The target is a GNAT family N-acetyltransferase from Acidithiobacillus.

Target sequence: MHFAFAPLCRKQPRDNFQCGEAELERWIKEKALQQQKKGLSRTFALLDDEHPEVMVGFYSLSADSLSPSVFPDQFSHQYPSQYPIPAIRLVRLARHNEYKGKRIGGLLLIDALKCSVDSSKKIGVAVIVVDAKTFTAKNFYQRYGFRIFPDNSMMLWMRIKDAELTLAPITETPAL

Starting binder sequence: MTAEEYQRKADELLAQLPPELREDILMVFRVYTGGLDKDDAELMRRFYEFVKAQHNLYMANNQ

Every structure and outcome here is a computed prediction, and none comes from a binding experiment.

## Variant 1: position 57

The binder takes isoleucine in place of Leu57, a residue of its third helix that rests against the target's Asp162 and Thr166. Predicted binding is essentially unchanged, so the starting design remains the reference, the best design so far and the one on which the next swap is made. Ile57 keeps Thr166 and trades Asp162 for the target's Gly145, while the binder's Gln54 gains a hydrogen bond to the Thr166 backbone. Either of these similarly sized hydrocarbon side chains seems to serve.

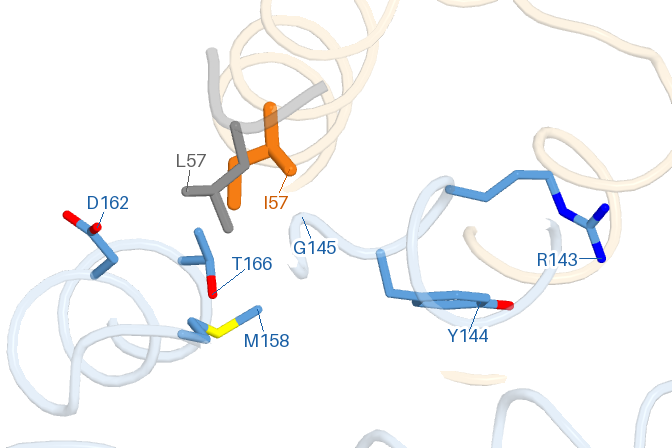
Isoleucine (orange) in place of Leu57 (gray), with target residues in blue, including Gly145, Asp162 and Thr166. Only one of the repeated predictions is pictured each time, with dashes for its possible hydrogen bonds; some don't hold up in repeat predictions, and the text doesn't count them.

## Variant 2: position 61

Alanine goes in place of Asn61, near the end of the third helix, where the asparagine lies against the target's Gly145 and Arg147 and hydrogen bonds to both. Predicted affinity rises, and this variant becomes the reference. Ala61 touches only Gly145. A polar group must shed water to bond across an interface, so its hydrogen bonds are not always a net gain, and a small methyl group may simply fit better this close to the target's backbone.

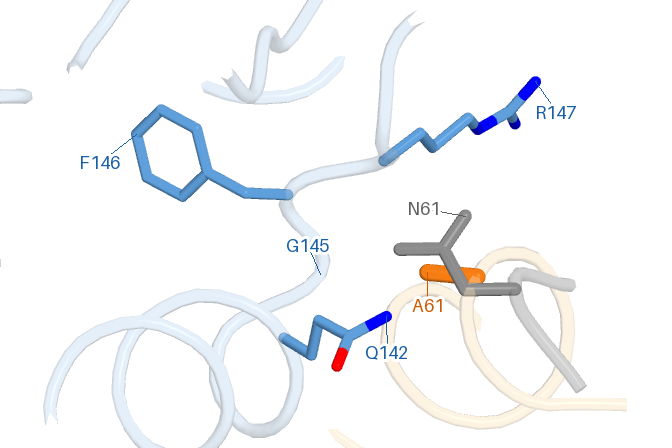
Alanine in place of Asn61, beside the target's Gly145 and Arg147.

## Variant 3: positions 57 and 60

This variant puts tyrosine in place of Leu57 and arginine in place of Ala60. In the reference, the leucine meets the target's Gly145, Met158, Asp162 and Thr166, and the alanine just grazes its Arg147. Predicted binding is reduced, and neither swap is kept.

Tyr57 retains the leucine's partners and hydrogen bonds to the Gly145 backbone. Arg60 forms a salt bridge with Asp162 but also brings its positive charge near Arg147. That repulsion or the tyrosine's bulk could outweigh the new bonds, though the two swaps cannot be judged separately.

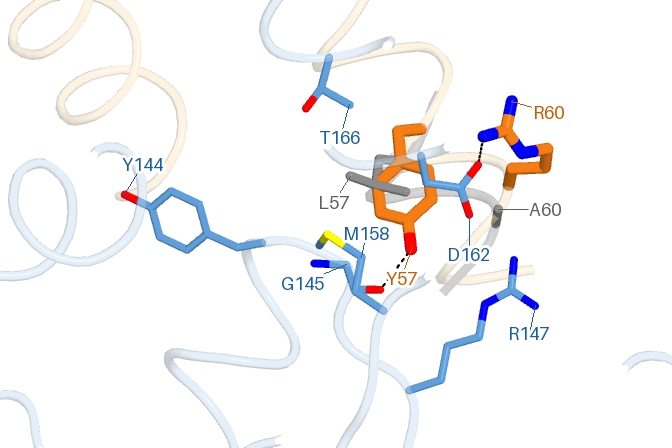
Tyrosine in place of Leu57 and arginine in place of Ala60, with the target's Gly145, Arg147 and Asp162.

## Variant 4: position 53

Glutamine stands in place of Ala53, which touches the target's Thr166 from the middle of the third helix. Predicted affinity holds about level, and the reference stays. The longer side chain reaches the target's Leu165 as well, and the binder's Gln54 now hydrogen bonds to Thr166 instead of leaning on it. There appears to be room here, with little reward for filling it.

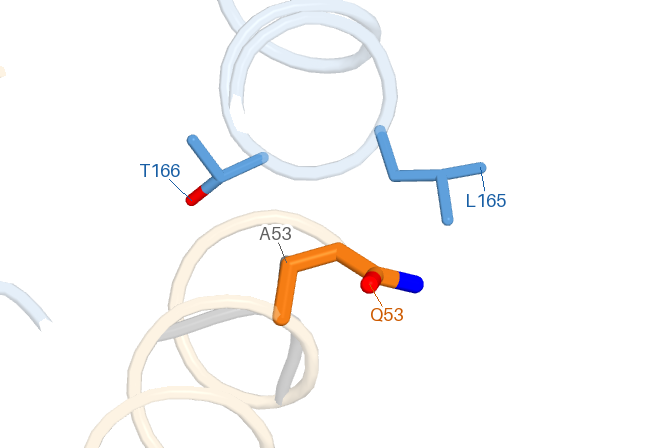
Glutamine in place of Ala53, next to the target's Leu165 and Thr166.

## Variant 5: position 24

In the binder's second helix, threonine goes in place of Asp24. The aspartate forms a salt bridge with the target's Arg103 and both touches and hydrogen bonds to its Tyr144. By the model, the variant is about as likely to bind as the reference, and it is set aside. Thr24 loses the salt bridge, preserves the Tyr144 interactions and adds contact with the target's Gly106. Either the charge pair contributes little or the new packing makes up for it.

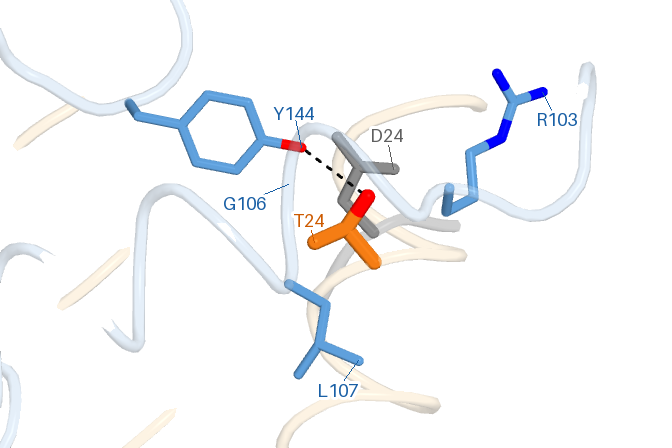
Threonine in place of Asp24, among the target's Arg103, Gly106 and Tyr144.

## Variant 6: position 28

The swap is isoleucine in place of Val28, a second-helix residue seated against the target's Leu107 and Ile110. It is predicted to boost binding and is carried forward. Ile28 keeps those partners and extends to the target's Gly106 and Tyr144. Elsewhere, the binder's Glu23 loses a salt bridge to the target's Arg103. Isoleucine is valine with one more carbon, and the likely benefit is that it fills spare space in a hydrophobic patch while keeping the same branching near the backbone.

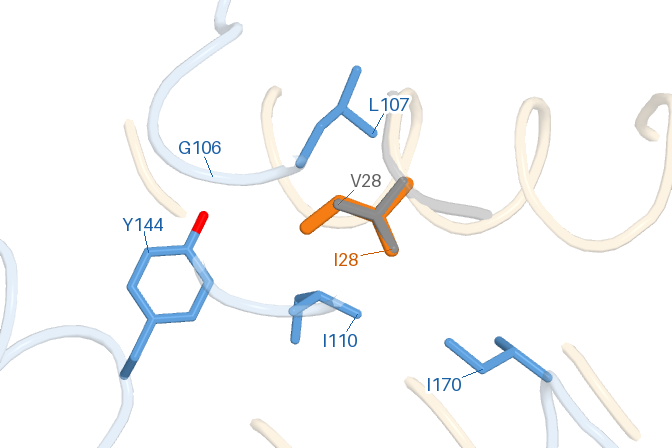
Isoleucine in place of Val28, facing the target's Gly106, Leu107, Ile110 and Tyr144.

## Variant 7: position 61

Leucine is tried in place of Ala61, whose only partner is the target's Gly145. Predicted affinity falls sharply, so alanine stays. Leu61 reaches the target's Phe146 and Arg147 too, but the binder's neighbouring Asn62 loses its hold on the target's Gln142, including a hydrogen bond to the backbone. Since alanine outperforms both asparagine and leucine, a reasonable inference is that larger side chains keep this end of the helix from settling properly.

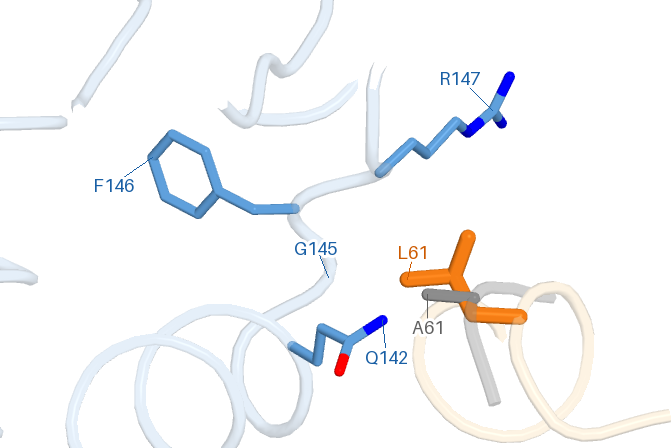
Leucine in place of Ala61, near the target's Gln142, Gly145, Phe146 and Arg147.

## Variant 8: position 23

Proline goes in place of Glu23, which lies against the target's Arg103 early in the second helix. Predicted binding is about the same, and the swap is not kept. Pro23 still touches Arg103, and a few contacts shift elsewhere. Proline lacks the backbone hydrogen needed for helical bonding, but that matters less near the start of a helix, which may be why it is tolerated.

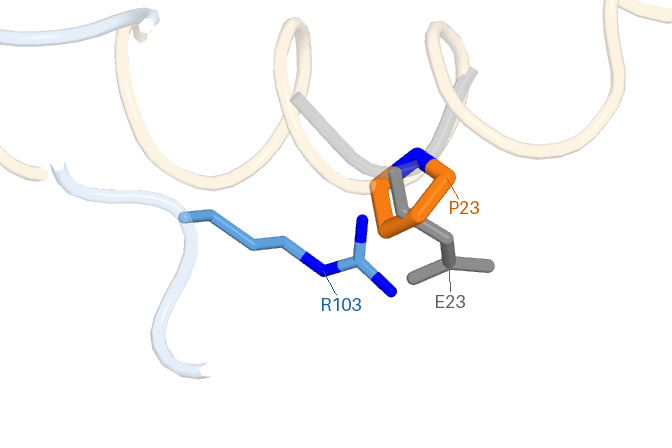
Proline in place of Glu23, beside the target's Arg103.

## Variant 9: positions 49 and 58

The third helix receives proline in place of Glu49 and tryptophan in place of Tyr58. The glutamate touches the target's Pro169, and the tyrosine its Arg143. By the model, this variant is far less likely to bind, and it is dropped.

Both new residues keep the old partners, but the binder's Arg45 loses its salt bridge to the target's Glu172, and Arg46, next in the helix, no longer rests against that glutamate. A proline within the helix could distort this stretch, although the larger ring at position 58 may share the blame.

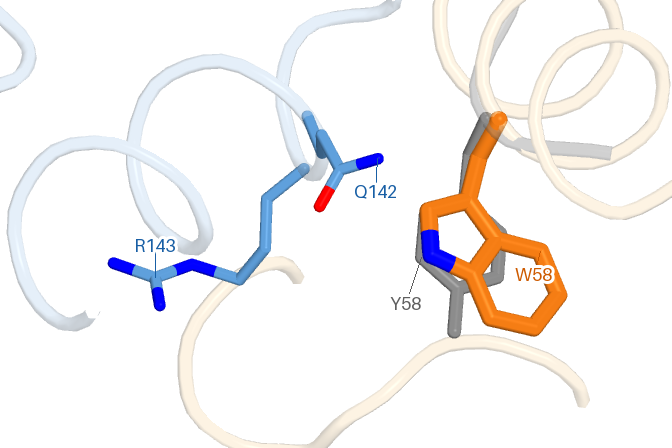
Tryptophan in place of Tyr58, with the target's Gln142 and Arg143.

## Variant 10: position 49

Glutamine in place of Glu49 removes a negative charge from the side chain lying against the target's Pro169. Predicted affinity hardly moves, and the reference keeps its glutamate. Gln49 makes the same contact, which suggests that the charge is unimportant here, as one might expect opposite a nonpolar proline ring.

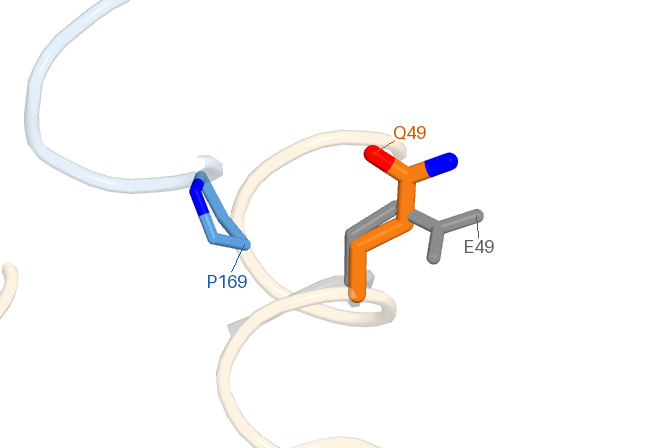
Glutamine in place of Glu49, opposite the target's Pro169.

## Variant 11: position 32

Phenylalanine goes in place of Tyr32 in the second helix. The tyrosine contacts the target's Ile110 and Ile170 and hydrogen bonds to its Asp111. Predicted binding is improved, making this the new reference.

Phe32 lies against Ile110, Asp111, Ile170 and now the target's Leu107, and the binder's Thr33 also comes into contact with Ile170. The only chemical difference is the missing hydroxyl. Its hydrogen bond may not have repaid the cost of taking it out of water, and without it the ring may settle more freely among the hydrophobic side chains.

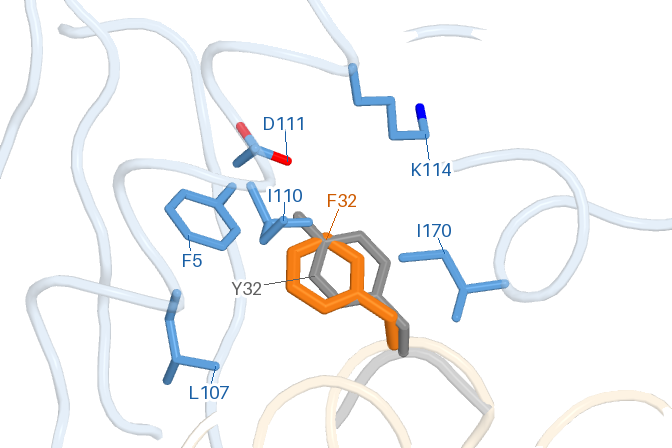
Phenylalanine in place of Tyr32, among the target's Leu107, Ile110, Asp111 and Ile170.

## Variant 12: positions 32 and 46

Leucine in place of Phe32 is combined with glutamate in place of Arg46. The phenylalanine spans the target's Leu107, Ile110, Asp111 and Ile170. The arginine, on the third helix, hydrogen bonds to the backbone of the target's Pro169 and forms a salt bridge with its Glu172. The pair is predicted to diminish binding greatly and is discarded.

Leu32 reaches only Ile170, Glu46 sets a negative charge beside Glu172, and the binder's Arg45 loses its own salt bridge there. Lost packing and charge repulsion are both plausible causes, in unknown proportion.

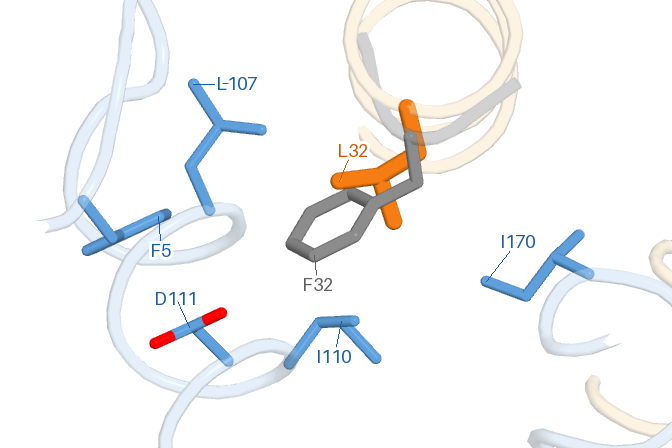
Leucine in place of Phe32, with the target's Leu107, Ile110, Asp111 and Ile170.

## Variant 13: position 28

Leucine stands in place of Ile28, which in the current reference touches the target's Gly106, Ile110 and Tyr144. Predicted affinity falls, and isoleucine is retained. Leu28 keeps Ile110 and Tyr144 but exchanges Gly106 for the target's Leu107. The two side chains have the same atoms and differ in where they branch, so this site seems sensitive to shape as well as hydrophobicity.

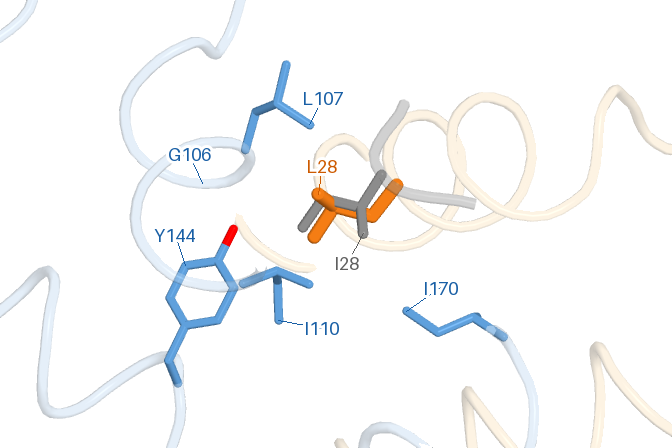
Leucine in place of Ile28, against the target's Gly106, Leu107, Ile110 and Tyr144.

## Variant 14: position 50

Glutamate goes in place of Phe50, whose ring extends from the third helix onto the target's Pro169 and Ile170. Predicted binding is severely reduced, and the swap is rejected. The model cannot place this binder on the target with confidence, so no new contacts can be trusted. The likely problem is that a charged group which favours water now has to face a nonpolar surface that the ring used to cover.

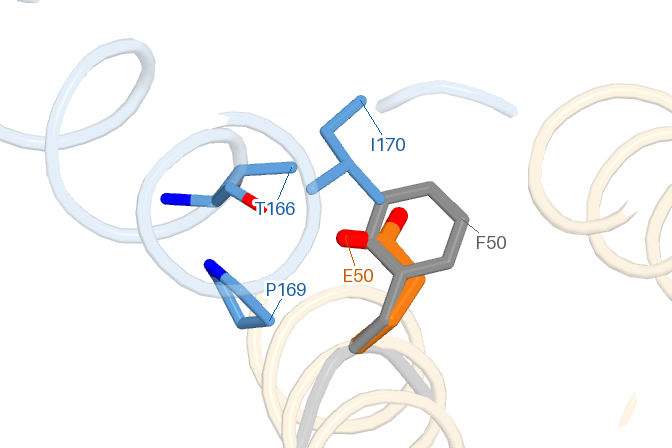
Glutamate in place of Phe50, with the variant laid onto the reference's pose near the target's Pro169 and Ile170.

## Variant 15: positions 53 and 54

This variant has glutamine in place of Ala53 and methionine in place of Gln54, third-helix neighbours that both touch the target's Thr166. It is more likely to bind, by the model, and both swaps enter the reference.

Each keeps Thr166, while Gln53 adds the target's Leu165 and Met54 adds its Tyr144. The binder's Glu20 also gains a salt bridge with the target's Arg143. Gln53 alone makes little difference in variant 4, which points toward methionine, whose flexible nonpolar chain suits an aromatic neighbour. That comparison uses an earlier reference, however, and the swaps may act together.

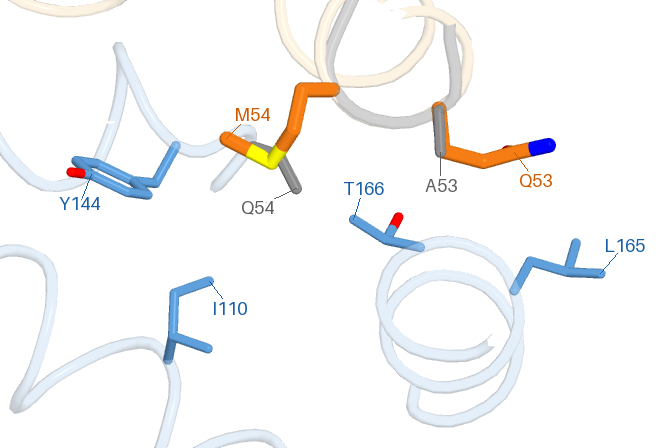
Glutamine in place of Ala53 and methionine in place of Gln54, with the target's Tyr144, Leu165 and Thr166.

## Variant 16: position 49

Histidine is tried in place of Glu49, still in contact with the target's Pro169. Predicted binding is effectively unchanged, and the reference stands. His49 touches the same proline. With glutamate, glutamine and histidine performing alike, this position seems to ask little of its side chain, provided the helix is undisturbed.

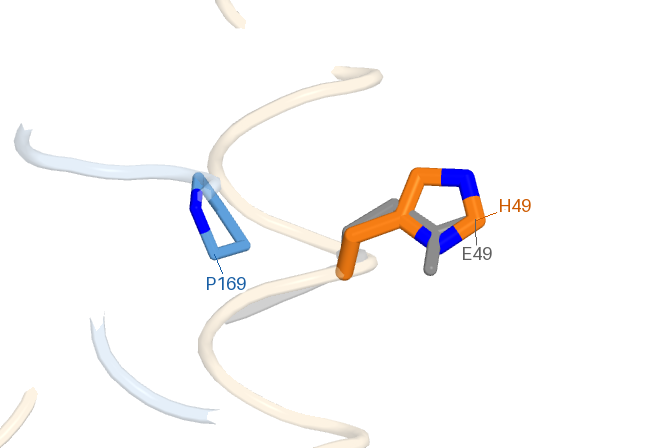
Histidine in place of Glu49, beside the target's Pro169.

## Variant 17: position 29

Valine goes in place of Phe29, a second-helix residue resting on the target's Ile170. The swap leaves predicted affinity about where it was and is not adopted. Val29 only brushes Ile170, while the binder's Leu21 and Phe50 pick up the target's Arg143 and Thr166, respectively. The ring may be dispensable because the binder's Phe32 and Phe50 also cover Ile170.

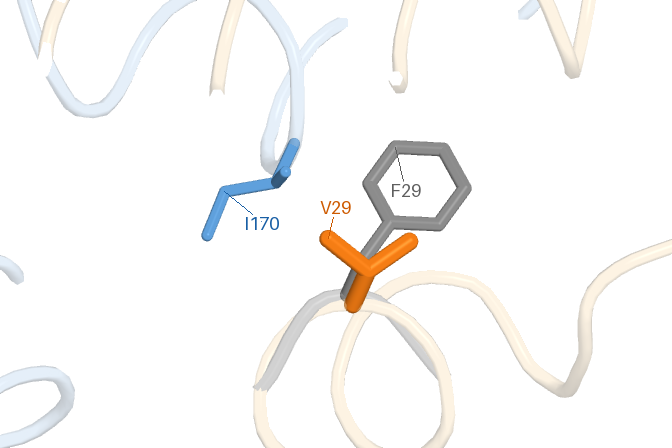
Valine in place of Phe29, near the target's Ile170.

## Variant 18: position 28

The swap is tyrosine in place of Ile28, which meets the target's Gly106, Ile110 and Tyr144. Predicted affinity falls steeply, so isoleucine stays.

Tyr28 keeps those partners, adds the target's Leu107 and hydrogen bonds to Tyr144. Earlier in the helix, though, the binder's Glu20 loses its bonds to the target's Arg103 and Arg143, and its Leu21 comes away from Tyr144. The large ring probably props that end of the helix off the surface, so richer local contacts come with a poorer overall fit.

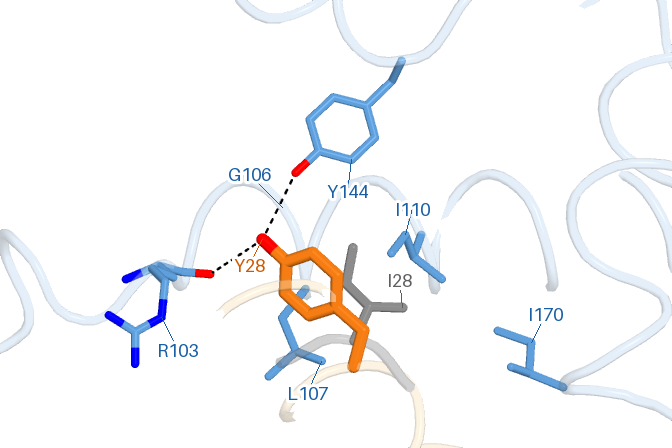
Tyrosine in place of Ile28, among the target's Gly106, Leu107, Ile110 and Tyr144.

## Variant 19: position 23

Isoleucine stands in place of Glu23, which lies along the target's Arg103. By the model, binding is about as likely as before, and the swap is left out. Ile23 keeps that contact, and the binder's Ile28 regains the target's Leu107. As with proline here, removing the negative charge appears to cost little.

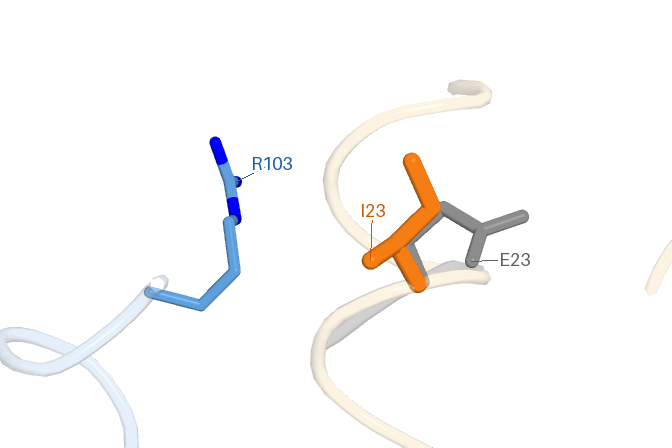
Isoleucine in place of Glu23, next to the target's Arg103.

## The best design and what the target favours

The best design is variant 15: MTAEEYQRKADELLAQLPPELREDILMIFRVFTGGLDKDDAELMRRFYEFVKQMHNLYMAANQ

It differs from the start by Ile28, Phe32, Gln53, Met54 and Ala61. Its predicted binding is greatly improved over the starting design, and its interface is modelled with confidence.

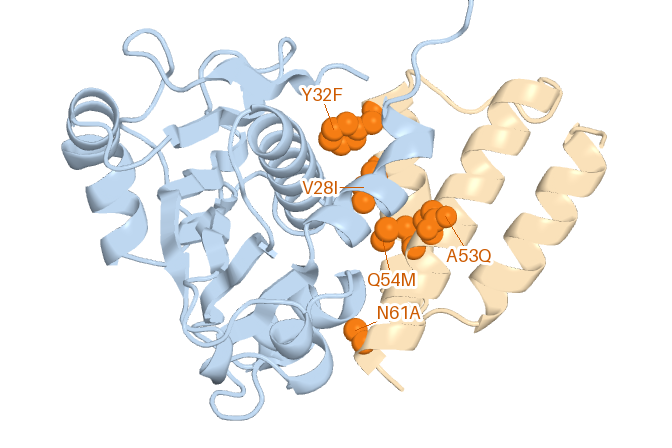
The whole final complex, with the target in pale blue, the binder in pale orange and the side chains that differ from the start as orange spheres.

The predictions favour a closely fitted hydrophobic core, formed by the binder's second and third helices over the target's Gly106, Leu107, Ile110, Tyr144, Pro169 and Ile170. Binder position 28 does best with isoleucine, ahead of valine, leucine and tyrosine. Position 32 prefers phenylalanine to tyrosine, and position 50 strongly prefers phenylalanine to glutamate. Methionine at 54, introduced together with glutamine at 53, appears to extend this core.

At the rim, the predictions favour a small residue at binder position 61, against the target's Gly145. They are also consistent with keeping the binder's Arg45 and Arg46 opposite the target's Glu172, although neither is changed alone. Binder positions 23, 24, 29, 49, 53 and 57 accept the single swaps tried, with little predicted effect.

The clearest things to avoid are tyrosine's bulk at 28, a larger side chain at 61 and a negative charge at 50. Proline at 49 with tryptophan at 58, leucine at 32 with glutamate at 46, and tyrosine at 57 with arginine at 60 are disfavoured as pairs, which suggests caution about breaking the helix, thinning the core or bringing like charges together. On this surface, the predictions favour nonpolar side chains of well-matched size and shape over additional hydrogen bonds.